Mutations in a minibinder against a DUF1573 domain-containing protein

The target, a DUF1573 domain-containing protein from an uncultured Alistipes species: MRRRGPLAICCAALLFAGSCGRQQTAVPEQPVAVRTVTVTDSLLLRGGSDTIRLGRLHEGERARVGLQLRNGTDRPMVMLQHELTCGCIALEYDRRPVKPSEALSMQIDFDTRGLYGWQLKLFRLLPAGAREPLRIYVEAEVE

The 69-residue starting binder: QPVFENDEEFLERMIPAFDYLDENGFPLPEYDRLIDAYQELRNARRRGEDPAEPRRRVEEAFAELEALM

Predicted structure:
């Protein structure tokens, strides 16, 4: 396995809307890289997945990424529950209802202490009305 | 007698509370307690456990929230 320049420092003060091609220090106060997922009735019924690719990180880095969950339904969206599969992932979000067309802002923290190599970490989101979870994967290569 | 049978009913029953929260600010501990209670009811249903006691706690939490409105 070959270690690459860390993308934990990824995604410059340029646009971080899912694009990354630069080495940057992680988490300047400038724009947080933000992934947007629209929650529709179809997604609530069948579930879905999305993968947030962080690129290369150095062990010990804490990567912070924004996830916007836009309410694409005609009802309030309430994030009733989430399920983590690793202590290395932490989520922060407001539990208050989100009106149609508005978005829930979620911060994802990925702590790389003690991790090496390719990492794929899953967490699940279970908003009200979900028949199946929305699965979010956080992918990184930790060196 | 069965109340909060599913998430759709929960959302429908919660509309006045959502409006109240929007108008009157945060935080509201009664709302947080209701969400916690409903998580327990939802988990019991998913696991096939008897929902009676979790449902009673949801009804109590909802009544406490309604009393503010």
């Amino acid at each position: 396995m070959r270690r690459r320049g860390p993308l934990a420092i990824c995604c410059a003060a340029l646009l971080f809307a899912g694009s990354c091609g630069r080495q940057q220090t992680a988490v300047p106060e400038q724009p947080v890289a933000v992934r947007t997922v629209t929650v529709t009735d179809s997604l609530l019924l069948r579930g879905g997945s999305d993968t947030i690719r962080l690129g290369r990180l150095h062990e010990g880095e804490r990567a912070r990424v924004g996830l916007q969950l836009r309410n694409g339904t005609d009802r309030p969206m309430v994030m009733l529950q989430h399920e983590l599969t690793c202590g290395c992932i932490a989520l922060e979000y407001d539990r208050r209802p989100v009106k149609p067309s508005e978005a829930l802002s979620m911060q994802i923290d990925f702590d790389t202490r003690g991790l090496y190599g390719w990492q794929l970490k899953l967490f699940r989101l279970l908003p009200a009305g979900a028949r199946e979870p929305l699965r979010i994967y956080v992918e990184a290569e930790v060196e | 007698q069965p109340v909060f049978e599913n998430d759709e009913e929960f959302l429908e029953r919660m509309i006045p509370a959502f409006d109240y929260l929007d108008e009157n600010g945060f935080p509201l501990p009664e709302y947080d307690r209701l969400i916690d209670a409903y998580q327990e009811l939802r988990n019991a249903r998913r696991r096939g456990e008897d929902p009676a006691e979790p449902r009673r706690r949801v009804e109590e939490a909802f009544a406490e929230l309604e009393a503010l409105m």

The site consisted largely of loops and short stretches of strand. The binder's first helix lay against target Pro76, Val78, Pro97, Ala128 and Gly129, and its second against target Leu80, Gln81 and Arg95. Between these helices, a loop placed binder Phe26 on target Arg96. Throughout, residues numbered above 69 belong to the target, and lower numbers to the binder unless stated otherwise.

All structures here, and all gains, losses and neutral effects, were computed rather than measured. Each mutant was built on and compared with the parent, the best design up to that point.

1. The leucine 21 to valine mutant looked, in prediction, like a far worse binder than the parent. Leu21, in the first helix, had no stable contact with the target, and the mutant could not be placed reliably, so contacts offered no explanation. Valine is shorter and less suited to helices, and may have disturbed the binder's own packing.

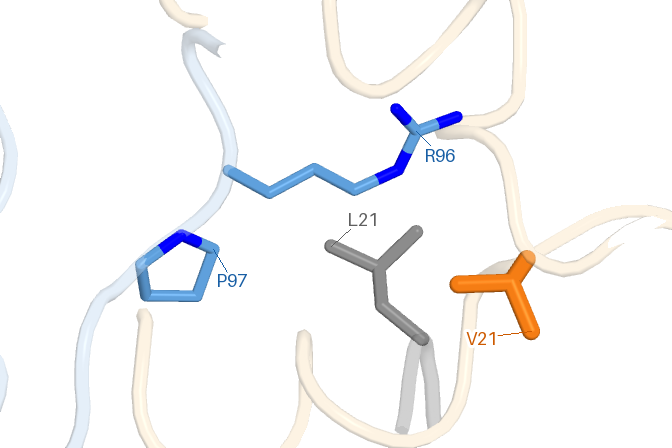
Leucine 21 to valine, overlaid on the parent's pose near target Arg96 and Pro97, with the old side chain gray, the new one orange and target residues blue. Only one of the repeated predictions is pictured each time, with dashes for its possible hydrogen bonds; the discussion ignores those that don't recur across predictions.

2. Predicted affinity after phenylalanine 26 to glutamate and tyrosine 31 to leucine stood below that of the parent. Phe26 had rested on target Arg96, while Tyr31, in the second helix, had packed on Arg95 and hydrogen-bonded to its backbone. The mutant's pose was uncertain, and the cost of losing either ring could not be separated out.

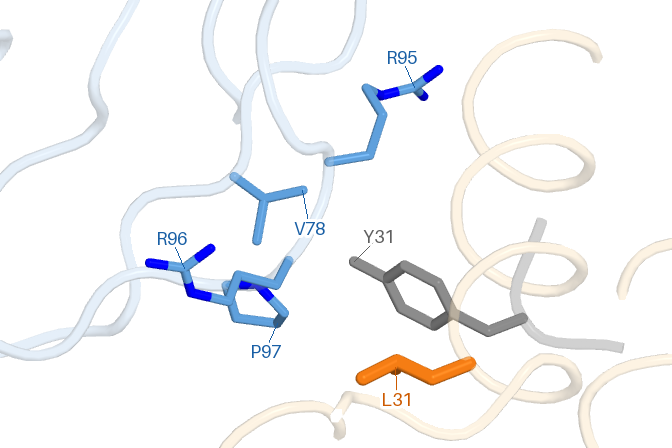
Tyrosine 31 to leucine, with target Val78, Arg95, Arg96 and Pro97.

3. Introducing leucine 11 to tryptophan and phenylalanine 26 to glutamine decreased the computed affinity. Leu11 had sat against target Val78 and Ala128 from the first helix. No dependable pose emerged. Tryptophan may have been too bulky for that spot, but removal of the Phe26 ring from Arg96 was an equally possible cause.

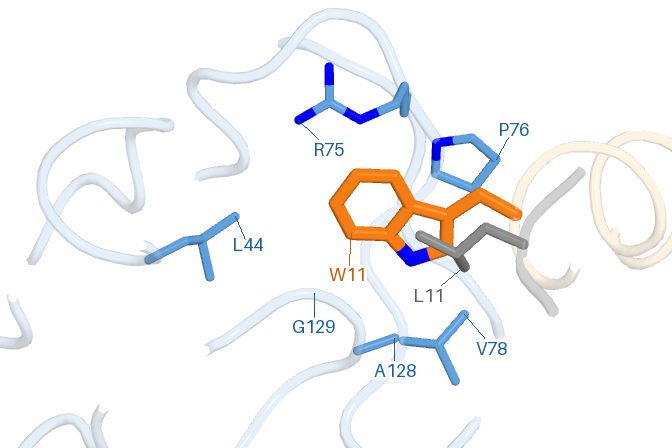
Leucine 11 to tryptophan, with target Leu44, Arg75, Pro76, Val78, Ala128 and Gly129.

4. Glutamate 8 to lysine, phenylalanine 18 to proline and leucine 28 to methionine together were a large predicted loss for binding. Of the original residues, only Phe18 had held a steady contact, covering target Pro76, Val78 and Pro97. Proline removed that nonpolar surface and probably disrupted the first helix, though the combined mutations and an unresolved pose left this unproven.

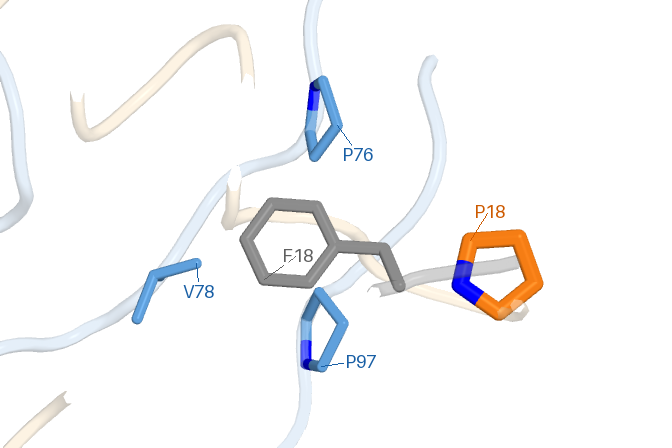
Phenylalanine 18 to proline, overlaid on the parent's pose, with target Pro76, Val78 and Pro97.

5. The glutamine 39 to methionine mutant was predicted to be a far better binder than the parent. Gln39, in the second helix, had packed on target Leu80 and hydrogen-bonded to its backbone. Methionine gave up that bond but packed on Leu80, Gln81 and Leu126, suggesting that a flexible nonpolar chain suited these two leucines better than an amide. Binder Arg42 gained a hydrogen bond to the Ala130 backbone, while it and Phe10 lost their packing on Leu80. This mutant became the parent.

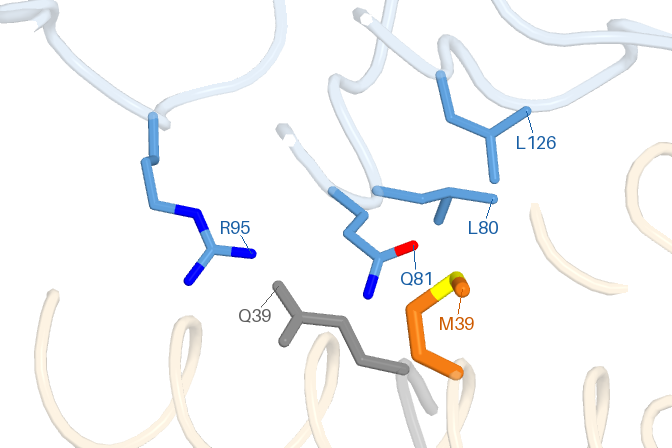
Glutamine 39 to methionine, with target Leu80, Gln81, Arg95 and Leu126.

6. Modelled affinity after leucine 11 to tyrosine, tyrosine 38 to serine and arginine 42 to valine stood far below that of the parent. Leu11 had packed on target Val78 and Ala128, Tyr38 had covered Leu80, and Arg42 had bonded to the Ala130 backbone. Serine offers little nonpolar surface and valine's side chain cannot hydrogen-bond, but with no trustworthy pose the damage could not be apportioned.

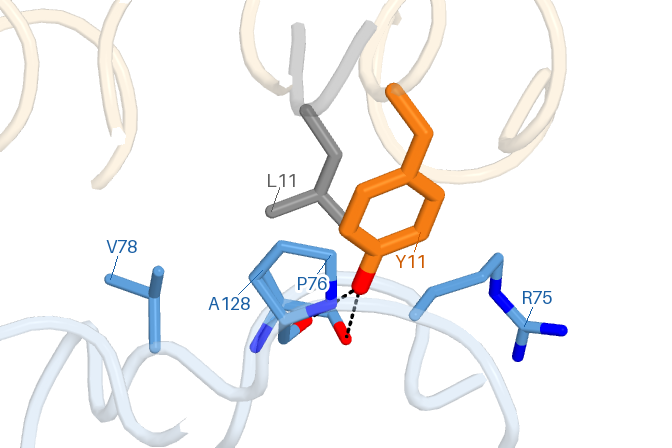
Leucine 11 to tyrosine, with target Arg75, Pro76, Val78 and Ala128.

7. Introducing phenylalanine 26 to alanine, isoleucine 35 to methionine and methionine 39 to glutamine sharply decreased the predicted affinity. In the parent, Phe26 had lain on target Arg96 and Pro97, and Ile35, in the second helix, on Leu80 and Arg95. The mutant's placement was doubtful. Undoing the favorable Met39 probably contributed, although the other mutations may have added to the loss.

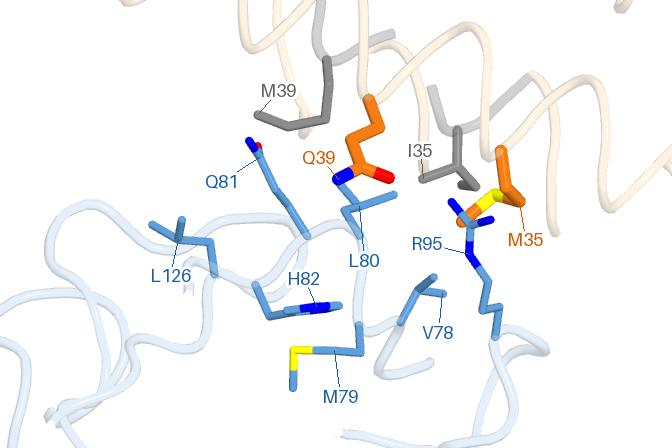
Isoleucine 35 to methionine and methionine 39 to glutamine, with target Leu80, Gln81, Arg95, Leu126 and neighbors.

8. Phenylalanine 10 to methionine, phenylalanine 26 to methionine and methionine 39 to glutamate were, in combination, a heavy computed loss for binding. Phe10 had only grazed target Leu80, whereas Phe26 and Met39 had both packed on the target. The new contacts could not be established. A carboxylate would be expected to suit Leu80 and Leu126 poorly, but two aromatic rings were lost at the same time.

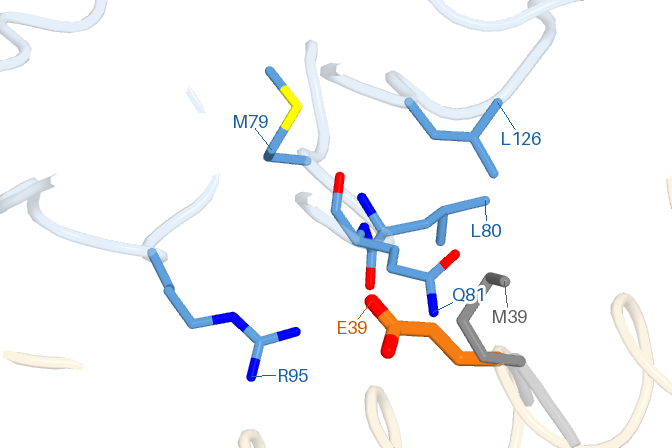
Methionine 39 to glutamate, overlaid on the parent's pose, with target Met79, Leu80, Gln81, Arg95 and Leu126.

9. The phenylalanine 10 to leucine mutant looked like a much worse binder than the parent in the model. The ring's marginal contact with target Leu80 hardly accounted for this, and the mutant had no reliable pose. Phe10 may instead have supported the first helix against the rest of the binder, in a space that leucine filled poorly.

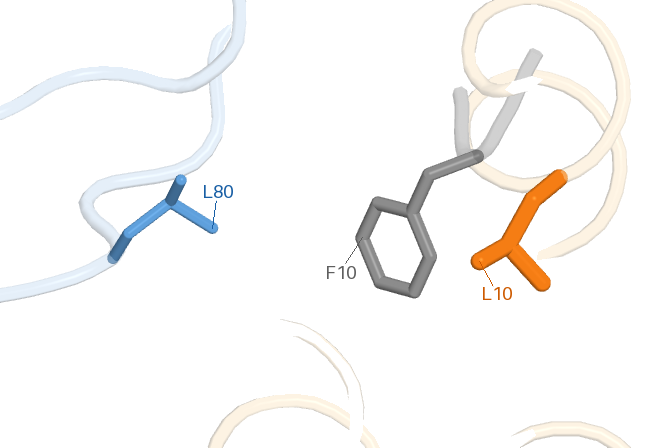
Phenylalanine 10 to leucine, with target Leu80.

10. Predicted affinity after phenylalanine 10 to tryptophan, isoleucine 35 to threonine and tyrosine 38 to valine stood far below that of the parent. Trp10 reached target Val78 and Ala128, Val38 kept the contact with Leu80, and Arg42 gained a hydrogen bond to the Pro127 backbone. Thr35, however, only brushed Leu80 and Arg95, where isoleucine had packed. Thinner nonpolar cover there, or a poor internal fit of tryptophan, may have outweighed the new contacts.

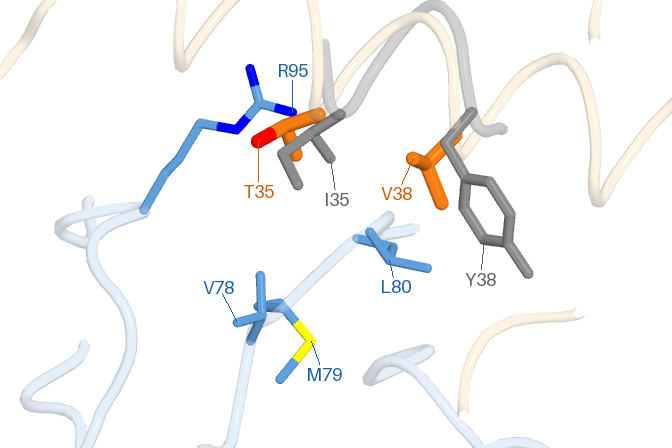
Isoleucine 35 to threonine and tyrosine 38 to valine, with target Val78, Met79, Leu80 and Arg95.

11. Introducing glutamate 8 to serine and isoleucine 35 to asparagine greatly decreased the computed affinity. Glu8 had scarcely met target Gly129, so the likelier cause was the polar amide replacing isoleucine against Leu80 and Arg95. That agreed with the threonine mutant, but remained an inference because the pose was uncertain and neither mutation was tested alone.

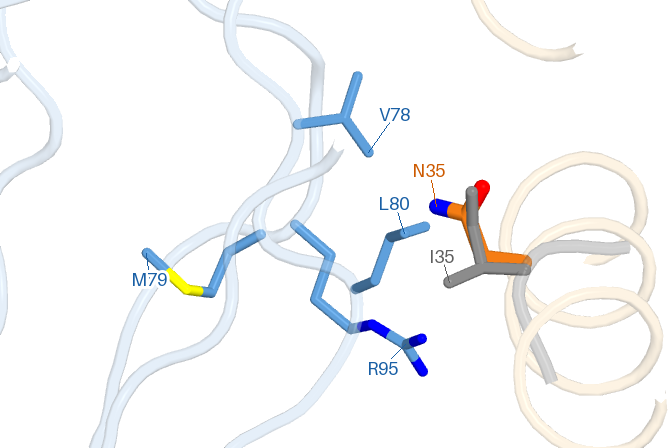
Isoleucine 35 to asparagine, with target Val78, Met79, Leu80 and Arg95.

12. Phenylalanine 10 to valine with isoleucine 15 to methionine was a large predicted loss for binding. Met15 packed on target Pro76 as isoleucine had, Val10 made no lasting target contact, and Phe26 came away from Pro97. These modest changes did not explain so large a drop, which fitted the idea that Phe10 helped shape the binder itself.

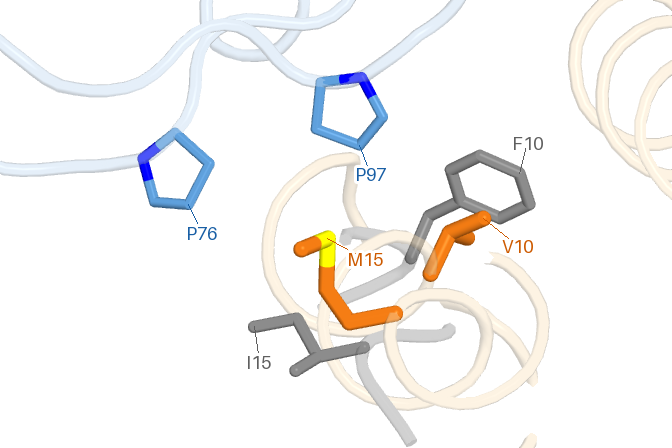
Isoleucine 15 to methionine and phenylalanine 10 to valine, with the parent overlaid on the mutant's pose, and target Pro76 and Pro97.

13. The mutant carrying phenylalanine 18 to alanine and phenylalanine 26 to leucine was predicted to bind less well than the parent. The two rings had together covered target Pro76, Val78, Arg96 and Pro97, and neither replacement kept a steady contact. Binder Asp22 also lost its salt bridge to Lys99. Leu21 now packed on Arg96, apparently too little to make up for the lost aromatic surface.

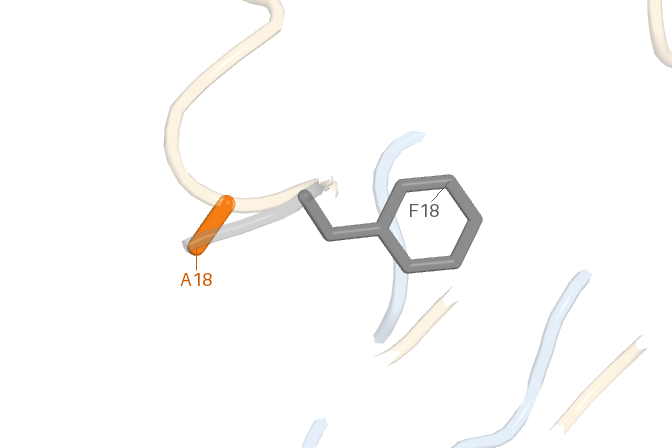
Phenylalanine 18 to alanine, with the parent overlaid on the mutant's pose and no target residue near enough to be drawn.

14. Modelled affinity after phenylalanine 18 to tyrosine and leucine 28 to glutamate stood below that of the parent. Tyr18 retained target Pro97 but not Pro76 or Val78, perhaps because its hydroxyl suited that nonpolar patch poorly. Leu28, in the second helix, had packed on Arg96, and glutamate formed no stable contact despite its complementary charge. Either mutation could have been responsible.

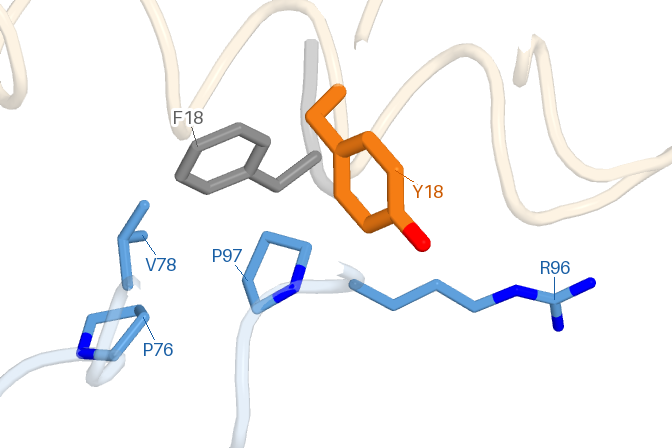
Phenylalanine 18 to tyrosine, with target Pro76, Val78, Arg96 and Pro97.

15. Introducing tyrosine 31 to phenylalanine left the predicted affinity about unchanged. The ring stayed on target Pro97 but lost its packing and backbone hydrogen bond with Arg95. Elsewhere, Phe10 gained Val78, and Leu11 and Met14 gained Pro76, while Phe18 left Val78 and Phe26 left Arg96 and Pro97. The hydroxyl seemed dispensable, possibly because these shifts balanced out. The parent was retained.

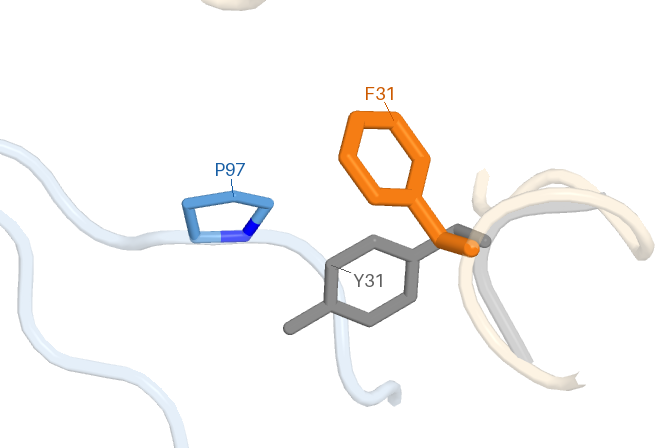
Tyrosine 31 to phenylalanine, with the parent overlaid on the mutant's pose, and target Pro97.

16. Glutamate 8 to tyrosine, methionine 14 to phenylalanine and tyrosine 20 to tryptophan were jointly a computed gain for binding. Where glutamate had hardly reached the target, Tyr8 packed on Arg75 and Gly129 and hydrogen-bonded to the Gly129 backbone. Phe14 packed on Val78, which methionine had not steadily done, and position 20 stayed off the target. Phe18 traded Val78 for Val98 and Lys99, Leu21 gained Pro97, and Tyr31 lost its hydrogen bond to Arg95. The new rings at 8 and 14 plausibly extended the first helix's contact surface, though no mutation was isolated. All three were carried forward.

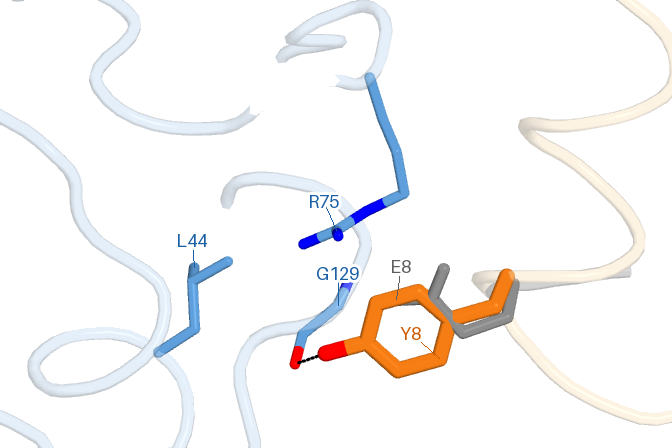
Glutamate 8 to tyrosine, with target Leu44, Arg75 and Gly129.

17. The phenylalanine 26 to aspartate mutant looked like a worse binder than the parent by computation. Phe26 had packed on target Arg96 and Pro97, whereas aspartate made no persistent contact, even with the arginine. Phe14 lost Val78 and Phe18 lost Pro76 and Pro97, while Phe4 gained Gly129 and Arg131, and Ile15 gained Val78. The ring appeared to help seat this part of the binder in a way that charge could not.

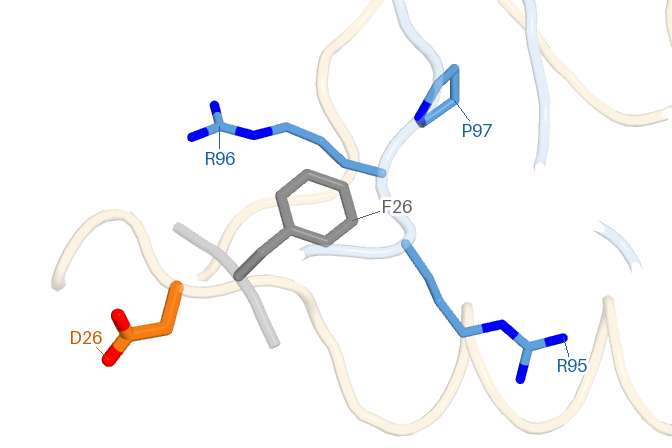
Phenylalanine 26 to aspartate, with target Arg95, Arg96 and Pro97.

18. Predicted affinity after aspartate 19 to glutamine and tyrosine 31 to alanine stood above that of the parent. Asp19, in the first helix, had skimmed target Lys99, and Tyr31 had packed on Arg95, Arg96 and Pro97. Neither replacement held a steady contact. Asp7 and Phe10 now packed on Leu80, Tyr8 moved its hydrogen bond from Gly129 to Arg75, and Phe18 lost Pro76 and Val98. The mutated residues' own contacts did not explain the gain, but a smaller residue at 31 may have let the helices settle differently. Both mutations were kept.

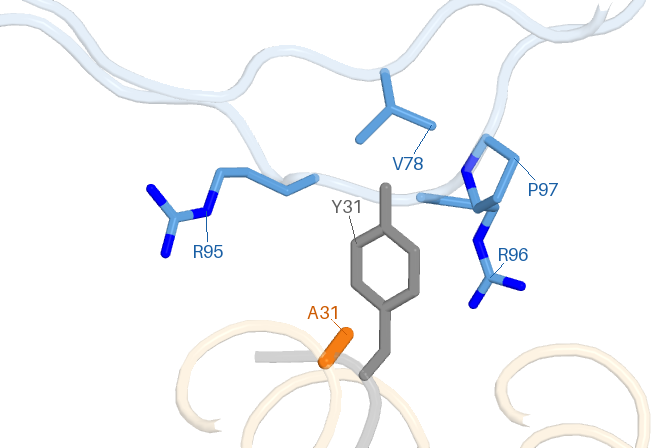
Tyrosine 31 to alanine, with target Val78, Arg95, Arg96 and Pro97.

The best design overall combined Tyr8, Phe14, Gln19, Trp20, Ala31 and Met39. It had a confidently modelled interface and was predicted to bind far better than the starting binder.

Its sequence: QPVFENDYEFLERFIPAFQWLDENGFPLPEADRLIDAYMELRNARRRGEDPAEPRRRVEEAFAELEALM

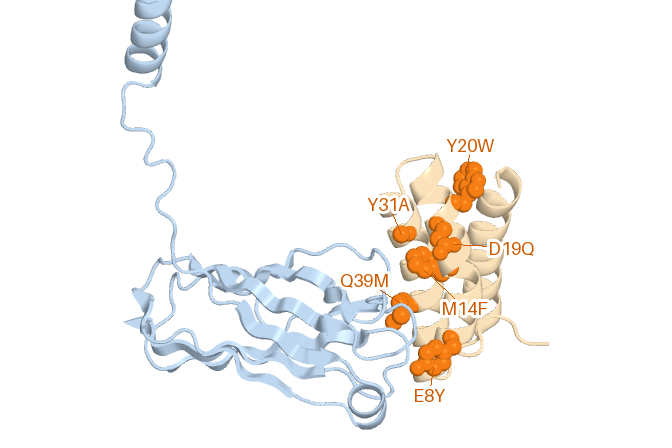
The final complex, with the target pale blue, the binder pale orange and side chains that differ from the start shown as orange spheres.

The predictions favored nonpolar cover around target Leu80, supplied by binder Ile35, Tyr38 and Met39. Methionine at 39 was the only single mutation to improve predicted binding. Along the first helix, they favored Leu11, Phe14, Ile15 and Phe18 across target Pro76, Val78, Pro97 and Ala128, with Tyr8 against Arg75 and Gly129. Polar contacts bordered this surface in the final model: Asp22 paired with target Arg96, Asp32 and Asp36 paired with Arg95, and Asp7 and Arg42 bonded to the backbones of Gly129 and Ala130. Position 31 did not need a ring.

The predictions also favored keeping Phe10, Leu21 and Phe26, since a single mutation at each lowered computed affinity, even though Leu21 and Phe26 made no steady target contact in the final model. On the weaker evidence of combined mutations, they argued against polar residues at 35 or 39, large aromatics at 11, and replacing Phe18. Acids placed at 26 or 28 formed no observed pairing with target Arg96 in the models, and the original nonpolar side chains were preferred.